# Changes to a minibinder against a HEPN domain-containing protein

The target was a HEPN domain-containing protein.

Target sequence: MAAQNIPLTYKGHPLRRKDSLIYYGSMAQKYIIMLQILSQKKDQDLDVATKVSVQLQLTDPDLKSRDRVVKKTEKDSLYAAMDVASVWLERALANP

Starting binder sequence: HKLSAREVMEKYFKKLKKKKKKYFKKFGEENFRKIFEKLFEDANFQKVLFSEGFKDVSDVSDEEMEDFFDNLAFLTILHLLKELNQ

The predicted pose of the binder on its target:
Amino acid sequence: MAAQNIPLTYKGHPLRRKDSLIYYGSMAQKYIIMLQILSQKKDQDLDVATKVSVQLQLTDPDLKSRDRVVKKTEKDSLYAAMDVASVWLERALANP
Amino acid sequence: HKLSAREVMEKYFKKLKKKKKKYFKKFGEENFRKIFEKLFEDANFQKVLFSEGFKDVSDVSDEEMEDFFDNLAFLTILHLLKELNQ
């Protein structure tokens, strides 16, 4: 078995970021959250996300990507986006 | 001699201080370390390694280890930004 990435968690679920894309949850579950940082600004020399898309997606590999999106929203901060993401994922996995 | 999980964490924390210099300046090294260490402990790094079939941290490739700690740093920053609603 090939080595796998070691998971990090946020509020009990795996979280992984690559560049502007953040996946929250596991492909082994029915649902996963995809976040994308759409814009950012500099605040005291730090990059601060100002638009973040949040999508609740089905993980079914037989679905085309547009058919996997259950619901989506956009937030004006990473904090607000992760807050919504955690609520959506918890609710979705409790009532698949 | 193989490094312990904590020794590996310290190695990567030192690397992150250089790589994320502006974040360390903004939030302070002690605040960053406190959250970084808590998240490292919460990840239960050593237990995850054994459940994935690794016998110790030396079995994890450098790329996988860098990816893990880059994401741990991201999570640390996410927690620190929460206090600022960012």
């Amino acid at each position: 078995m090939a080595a796998q990435n070691i998971p990090l968690t946020y509020k009990g679920h795996p979280l992984r970021r690559k560049d502007s894309l953040i996946y929250y949850g596991s492909m082994a579950q029915k649902y996963i959250i995809m976040l994308q940082i759409l814009s950012q600004k500099k605040d005291q020399d730090l990059d601060v996300a100002t638009k973040v898309s949040v999508q609740l997606q089905l993980t079914d590999p037989d679905l085309k990507s547009r058919d996997r999106v259950v619901k989506k929203t956009e937030k004006d901060s990473l904090y607000a986006a992760m807050d919504v993401a955690s609520v959506w994922l918890e609710r979705a996995l409790a009532n698949p | 001699h193989k490094l312990s999980a904590r020794e590996v964490m310290e190695k990567y924390f030192k690397k992150l201080k250089k790589k994320k210099k502006k974040y360390f300046k903004k939030f302070g090294e002690e605040n960053f370390r406190k959250i970084f260490e808590k998240l490292f402990e919460d990840a239960n790094f050593q237990k995850v390694l054994f459940s994935e079939g690794f016998k110790d941290v030396s079995d994890v490739s450098d790329e996988e280890m860098e990816d893990f700690f880059d994401n741990l740093a991201f999570l640390t920053i996410l927690h620190l930004l929460k206090e600022l609603n960012q």

All structures and binding outcomes here were predicted from modeled complexes of target and binder, and none was measured.

## N71Y, L72F and L75Y

With N71Y, L72F and L75Y, the design ranked below the starting sequence in predicted binding. All three changes put aromatic rings close together on binder helix 5. Neither design could be placed reliably on the target, so no contact explained the drop, and the starting sequence remained the current lead.

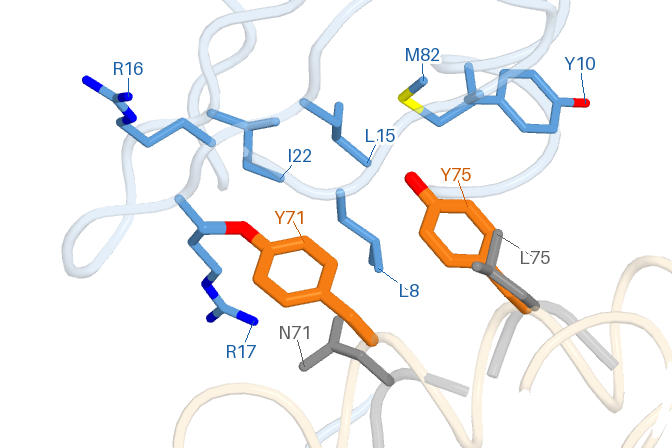
N71Y and L75Y near target L8, Y10, R17 and I22, with the old binder laid onto the new pose, old side chains in gray, new ones in orange and target residues in blue. In every panel, a dashed line is a polar contact in that particular model; the text follows the consensus of the predictions, so the two can differ.

## V60A, F68H and L75R

For the V60A, F68H and L75R variant, predicted binding deteriorated. The changes trimmed a binder loop residue and made two hydrophobic positions on helix 5 polar or charged. Losing nonpolar surface may have hurt, but the binding geometry was too uncertain to say where.

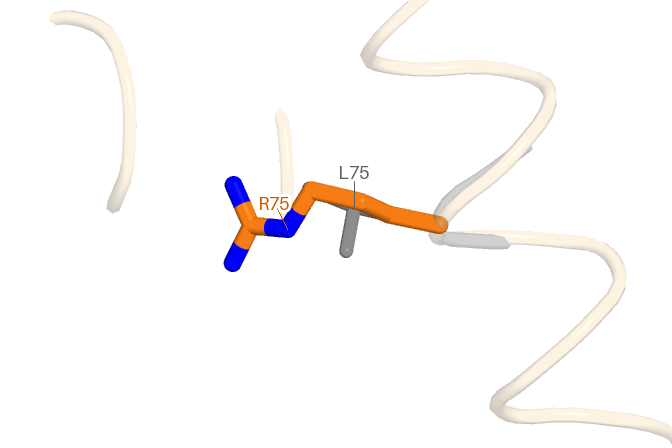
L75R, with the old binder laid onto the new pose and no target residue close enough to draw.

## K22R, F45M and K82R

The short version for K22R, F45M and K82R: predicted binding stayed about the same. The arginines preserved the positive charges on binder helices 2 and 5, and methionine kept position 45 on helix 4 hydrophobic. The binder still had no dependable placement, and the changes were not kept.

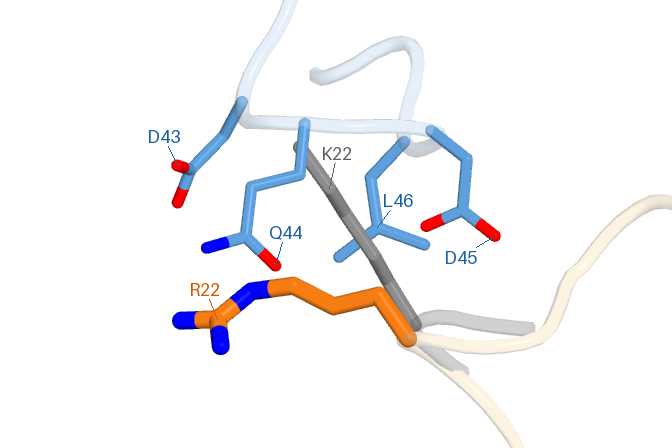
K22R beside target D43, Q44, D45 and L46, with the old binder superposed on the new pose.

## L49I, L72G and L78F

With L49I, L72G and L78F, the design was predicted to bind less well than the current lead. Binder helix 4 received a leucine isomer, while helix 5 lost one side chain and gained a ring elsewhere. Glycine tends to destabilize helices, which made L72G a suspect, though there were no trustworthy contacts to consult.

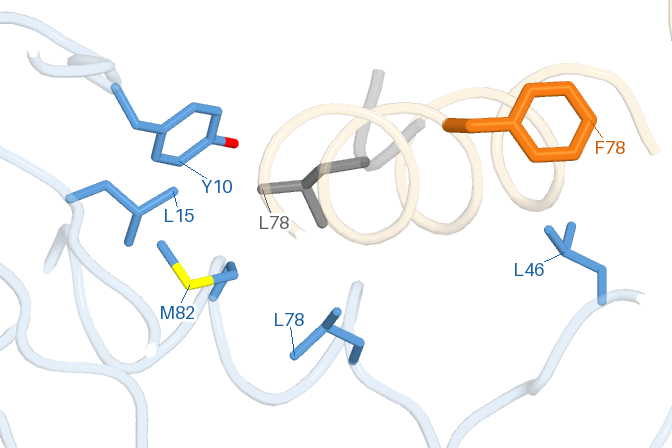
Binder L78F among target Y10, L15, L46, L78 and M82.

## V48M, H79L and K82L

For the V48M, H79L and K82L variant, modeled binding weakened. Methionine lengthened a side chain on binder helix 4, and leucines replaced a polar and a charged residue on helix 5. The greasier surface did not settle the binder onto a defined site, and the cause of the loss stayed open.

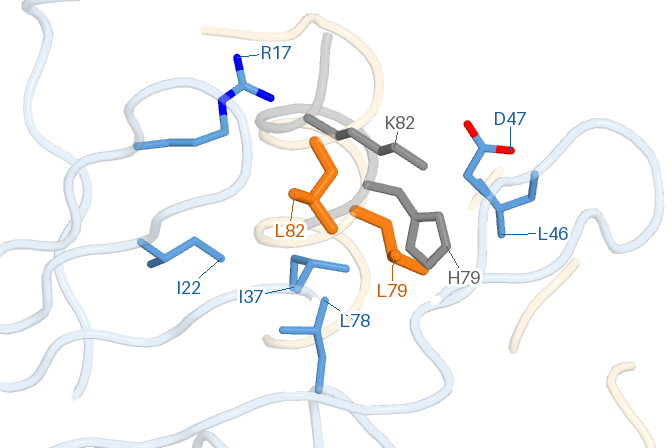
K82L and H79L near target R17, I22, I37, L46, D47 and L78, with the old binder laid onto the new pose.

## D67P and L78R

In short, D67P and L78R gave worse predicted binding. Both lay on binder helix 5, where proline could have disturbed the backbone and arginine put a charge in place of a hydrophobic side chain. Either was a plausible cause, but the complex was too poorly defined to tell.

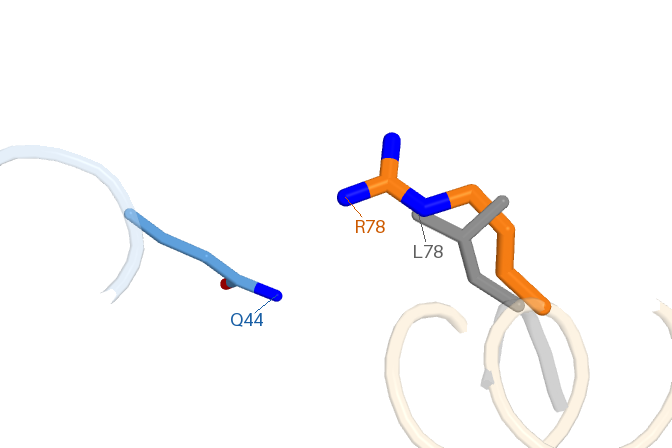
Binder L78R near target Q44, with the old binder superposed on the new pose.

## L72I and Q86N

With L72I and Q86N, the binder fell below the current lead in the predictions. These were conservative changes, on helix 5 and at the binder's C-terminus, and the uncertain placement offered no explanation. Replacing binder L72 had now accompanied a loss with phenylalanine, glycine and isoleucine, although always alongside other changes.

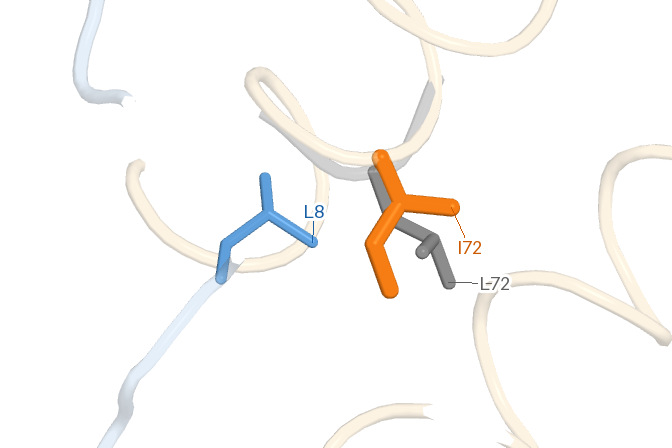
L72I beside target L8.

## L49Q, N71W and H79Y

For the L49Q, N71W and H79Y variant, computed binding declined. Binder helix 4 traded a leucine for a polar amide, and helix 5 gained large aromatic side chains. Again no credible interface emerged to account for the result, so the starting sequence was still the current lead.

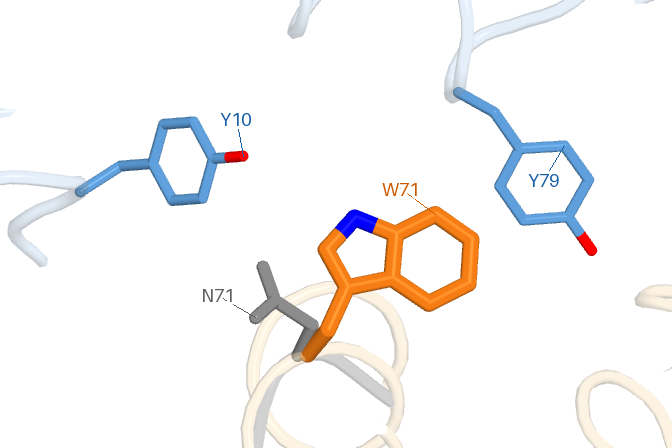
N71W near target Y10 and Y79, with the old binder laid onto the new pose.

## E52M, F54I and E64L

The short version for E52M, F54I and E64L: better predicted binding, and this variant became the current lead. The binder now adopted a well-defined position. Its M52 on helix 4 packed against target I6, and its L64 on helix 5 lay against target Q4 and I6. Binder I54, in a loop, made no consistent contact.

Replacing glutamates with hydrophobic side chains plausibly gave I6, in the target's N-terminal loop, a place to bury itself. The three changes arrived together, however, so none could be credited alone.

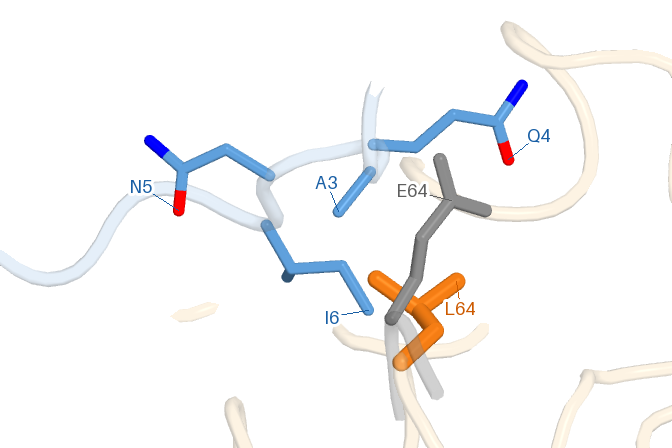
E64L beside target A3, Q4, N5 and I6.

## A43G, M52D and N71Q

With A43G, M52D and N71Q, the design ranked far below the current lead in predicted binding, and its placement became uncertain. Previously, binder A43 on helix 3 had grazed target L8, M52 had covered target I6, and N71 had hydrogen-bonded to the backbone of target R17. Setting a carboxylate beside the nonpolar I6 seemed the likeliest problem, though the glycine could also have loosened its helix.

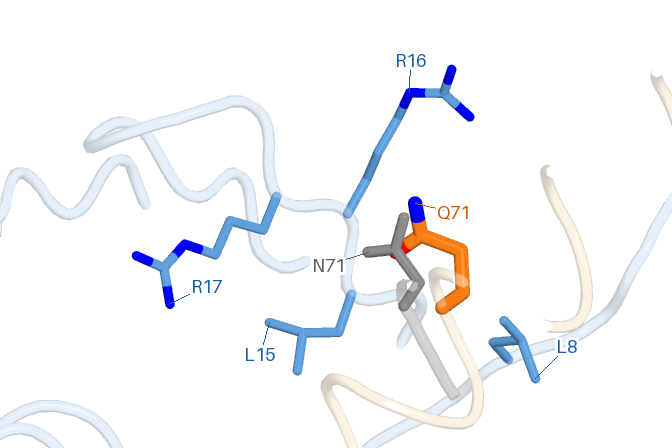
N71Q near target L8, L15, R16 and R17.

## V48S

For the V48S variant, predicted binding improved, and the change was carried forward. On binder helix 4, serine packed against target I6 as valine had. The new contacts appeared elsewhere: the backbones of binder K21 and K22 hydrogen-bonded to target D45, and K22 also bonded to target Q44.

As the only change, V48S accounted for the gain. The smaller side chain may have let the binder seat itself a little differently, bringing helix 2 closer to the target.

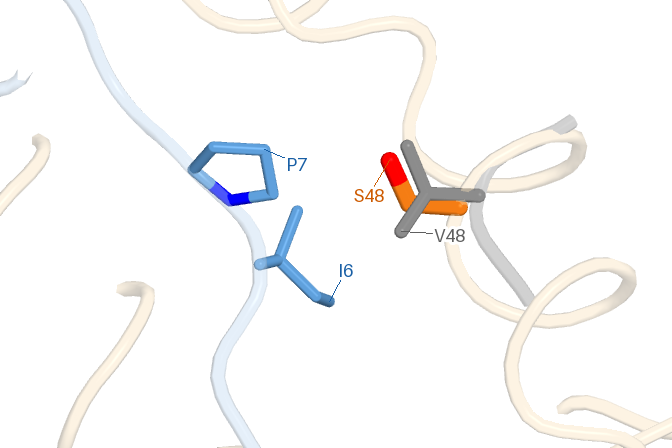
V48S beside target I6 and P7.

## D42E, L78I and N85H

In brief, D42E, L78I and N85H were predicted to improve binding, and all three entered the current lead. Binder position 42 on helix 3 had no lasting contact before or after. On helix 5, I78 stayed against target Y10 and M82 but lost target L78, while H85 rested on target Y79 as the asparagine had. The hydrogen bond from binder K22 to target Q44 disappeared.

A histidine ring might have suited the tyrosine better than an amide did, but the contacts did not clearly explain the gain.

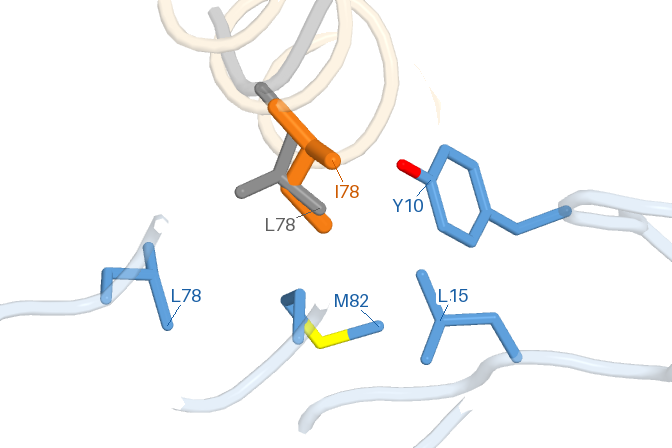
Binder L78I among target Y10, L15, L78 and M82.

## F45V, F74V and H79V

With F45V, F74V and H79V, predicted binding dropped far below that of the current lead, and the binder no longer docked convincingly. Each valine replaced a ring at the interface. Binder F45 had contacted target I6, F74 had nestled among target L15, R17, I22 and L78, and H79 had leaned on target Y10. Valine probably lacked the reach to fill those spaces, and it is also a poor helix former. The individual costs could not be separated.

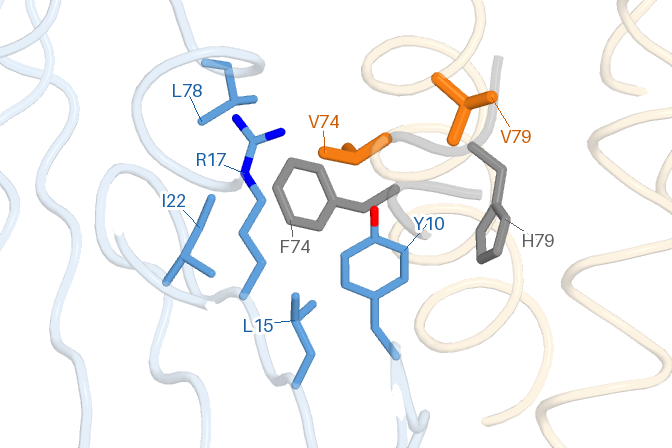
F74V and H79V near target Y10, L15, R17, I22 and L78.

## L81I

For the L81I variant, modeled binding deteriorated. Binder L81 on helix 5 had only brushed target L78 and Y79, and isoleucine retained just the light contact with Y79. Farther along the helix, binder L75 lost its packing against target L8. Branching close to the backbone may have nudged the helix, which would explain how a marginal position affected a contact some distance away.

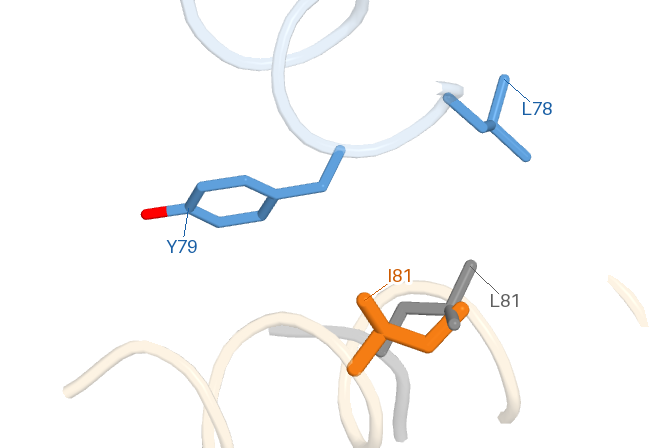
L81I beside target L78 and Y79.

## L64A, H79N and L81E

The short version for L64A, H79N and L81E: stronger predicted binding, making this the current lead. Binder A64 touched target Q4 and I6, where leucine had by then reached only I6. Binder N79 hydrogen-bonded to target Y10 in place of the histidine's packing, and E81 packed against target Y79, which leucine had merely skimmed.

The binder also shifted. Its L39 met target Y10, and its S48 moved from target I6 to P7, packing there and hydrogen-bonding to the backbone. Binder K22 lost its packing on target Q44, and N71 lost its bond to the backbone of target R17. The benefit may have come from this overall reseating.

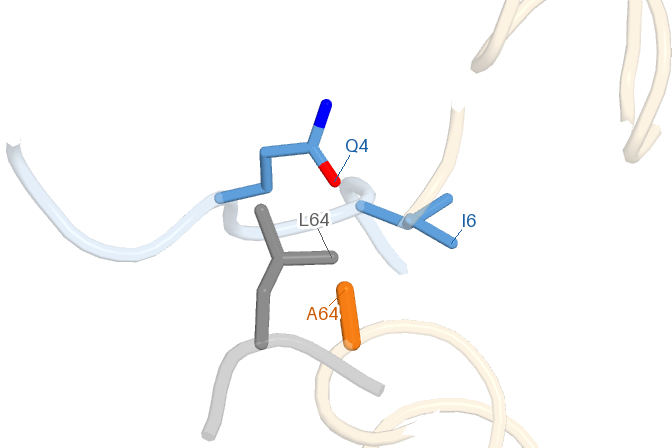
L64A beside target Q4 and I6.

## L3M and M65L

With L3M and M65L, the design ranked above the current lead in predicted binding and replaced it. Binder position 3, in a loop, made no persistent contact with either side chain. On helix 5, M65 had scarcely reached target I6, whereas L65 packed against it. A snugger hydrophobic fit around I6 was the natural reading, although an indirect contribution from L3M could not be excluded.

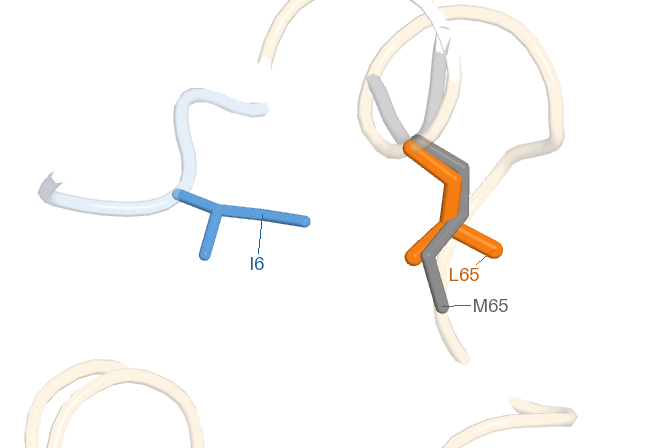
M65L beside target I6.

## F45A, D59E and A64L

For the F45A, D59E and A64L variant, predicted binding deteriorated sharply, and the complex lost its defined geometry. Binder F45 had packed against target I6, the backbone of loop residue D59 had hydrogen-bonded to target Q4, and A64 had touched both.

Removing the phenyl ring probably opened a gap beside I6. Leucine at 64 had been tolerated in earlier leads, though it might have fitted less well after the binder shifted, and D59E could have altered the loop.

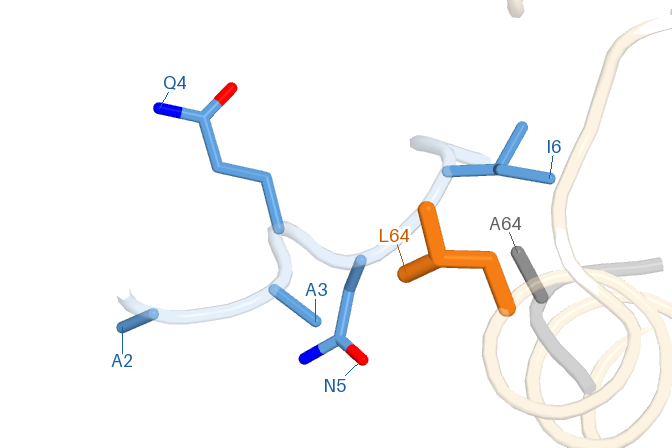
A64L near target A2, A3, Q4, N5 and I6.

## V60I, A64E and N71Q

In short, V60I, A64E and N71Q left predicted binding about unchanged, and the current lead stood. Binder I60 kept the valine's contact with target I6, while E64 lay against target A3 and Q4, no longer touching I6. Binder N71 had hydrogen-bonded to target R17, and Q71 bonded to that residue's backbone and packed along R16 and R17. Binder M52 lost target N5, and the backbones of binder D59 and S61 lost their bonds to target Q4.

Gains and losses may have canceled. The result also suggested that N71Q had not been the main trouble when combined with A43G and M52D.

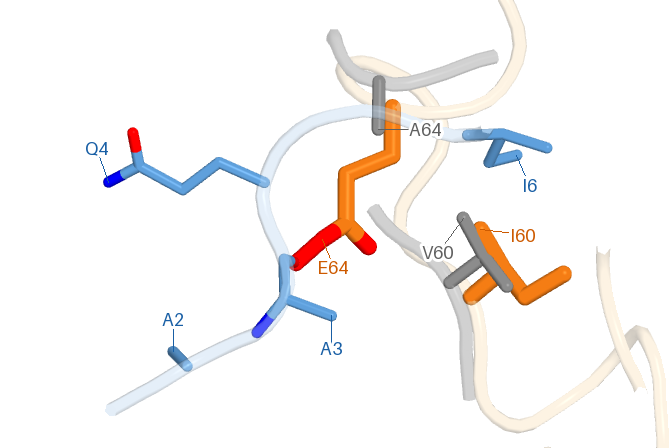
A64E and V60I near target A2, A3, Q4 and I6.

## The resulting design

The best design overall was the one reached with L3M and M65L: HKMSAREVMEKYFKKLKKKKKKYFKKFGEENFRKIFEKLFEEANFQKSLFSMGIKDVSDVSDEALEDFFDNLAFLTIINLEKELHQ

Relative to the start, it carried L3M, D42E, V48S, E52M, F54I, E64A, M65L, L78I, H79N, L81E and N85H. Its predicted binding was far better, and its interface was modeled with confidence.

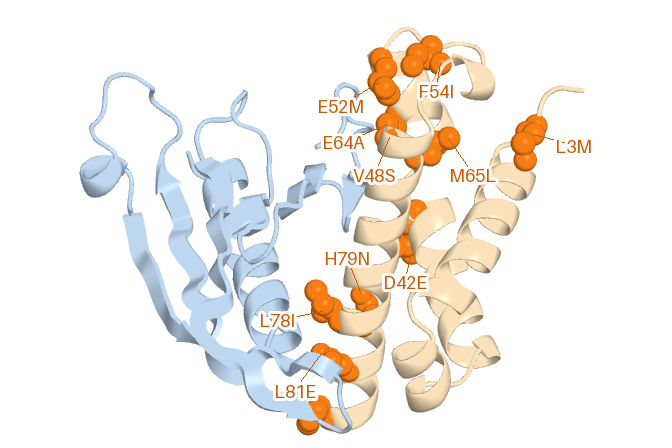
The whole final complex, with the target in pale blue, the binder in pale orange and side chains that differ from the start as orange spheres.

## What this target wants from a binder

Above all, the predictions favored a hydrophobic enclosure for target I6, built from binder F45, M52, V60, A64, L65 and F68. Small polar residues lined its edge: binder S48 hydrogen-bonded to the backbone of target P7, and the loop bearing D59 and S61 held target Q4. Serine at 48 was the only improvement isolated by a single change. Position 64 was more permissive, with alanine, leucine and glutamate each appearing in a well-defined complex.

A second hydrophobic patch paired the aromatic binder F74 with target R17, I22 and L78. Beside it, the aliphatic binder L39, L75 and I78 together covered target L8, Y10, L78, Y79 and M82. Around this patch, the favored design offered hydrogen bonds from N71 to target R17, N79 to target Y10 and H85 to target Y79. Binder K26 and K82 formed salt bridges with target D43 and D83, respectively, although K82 also sat near the like charge of target K11. Binder K22, Y23 and K26 packed around target L46.

The predictions argued against shrinking binder F45 or F74, placing an acid at 52, or putting glycine or proline into the helices, though each of those lessons came from combined changes. Isoleucine at 81 was unfavorable on its own. Variants that added aromatic bulk to helix 5 of the starting design also fared worse, so the predictions favored nonpolar side chains fitted closely around target I6, with polar partners at the rim of the interface.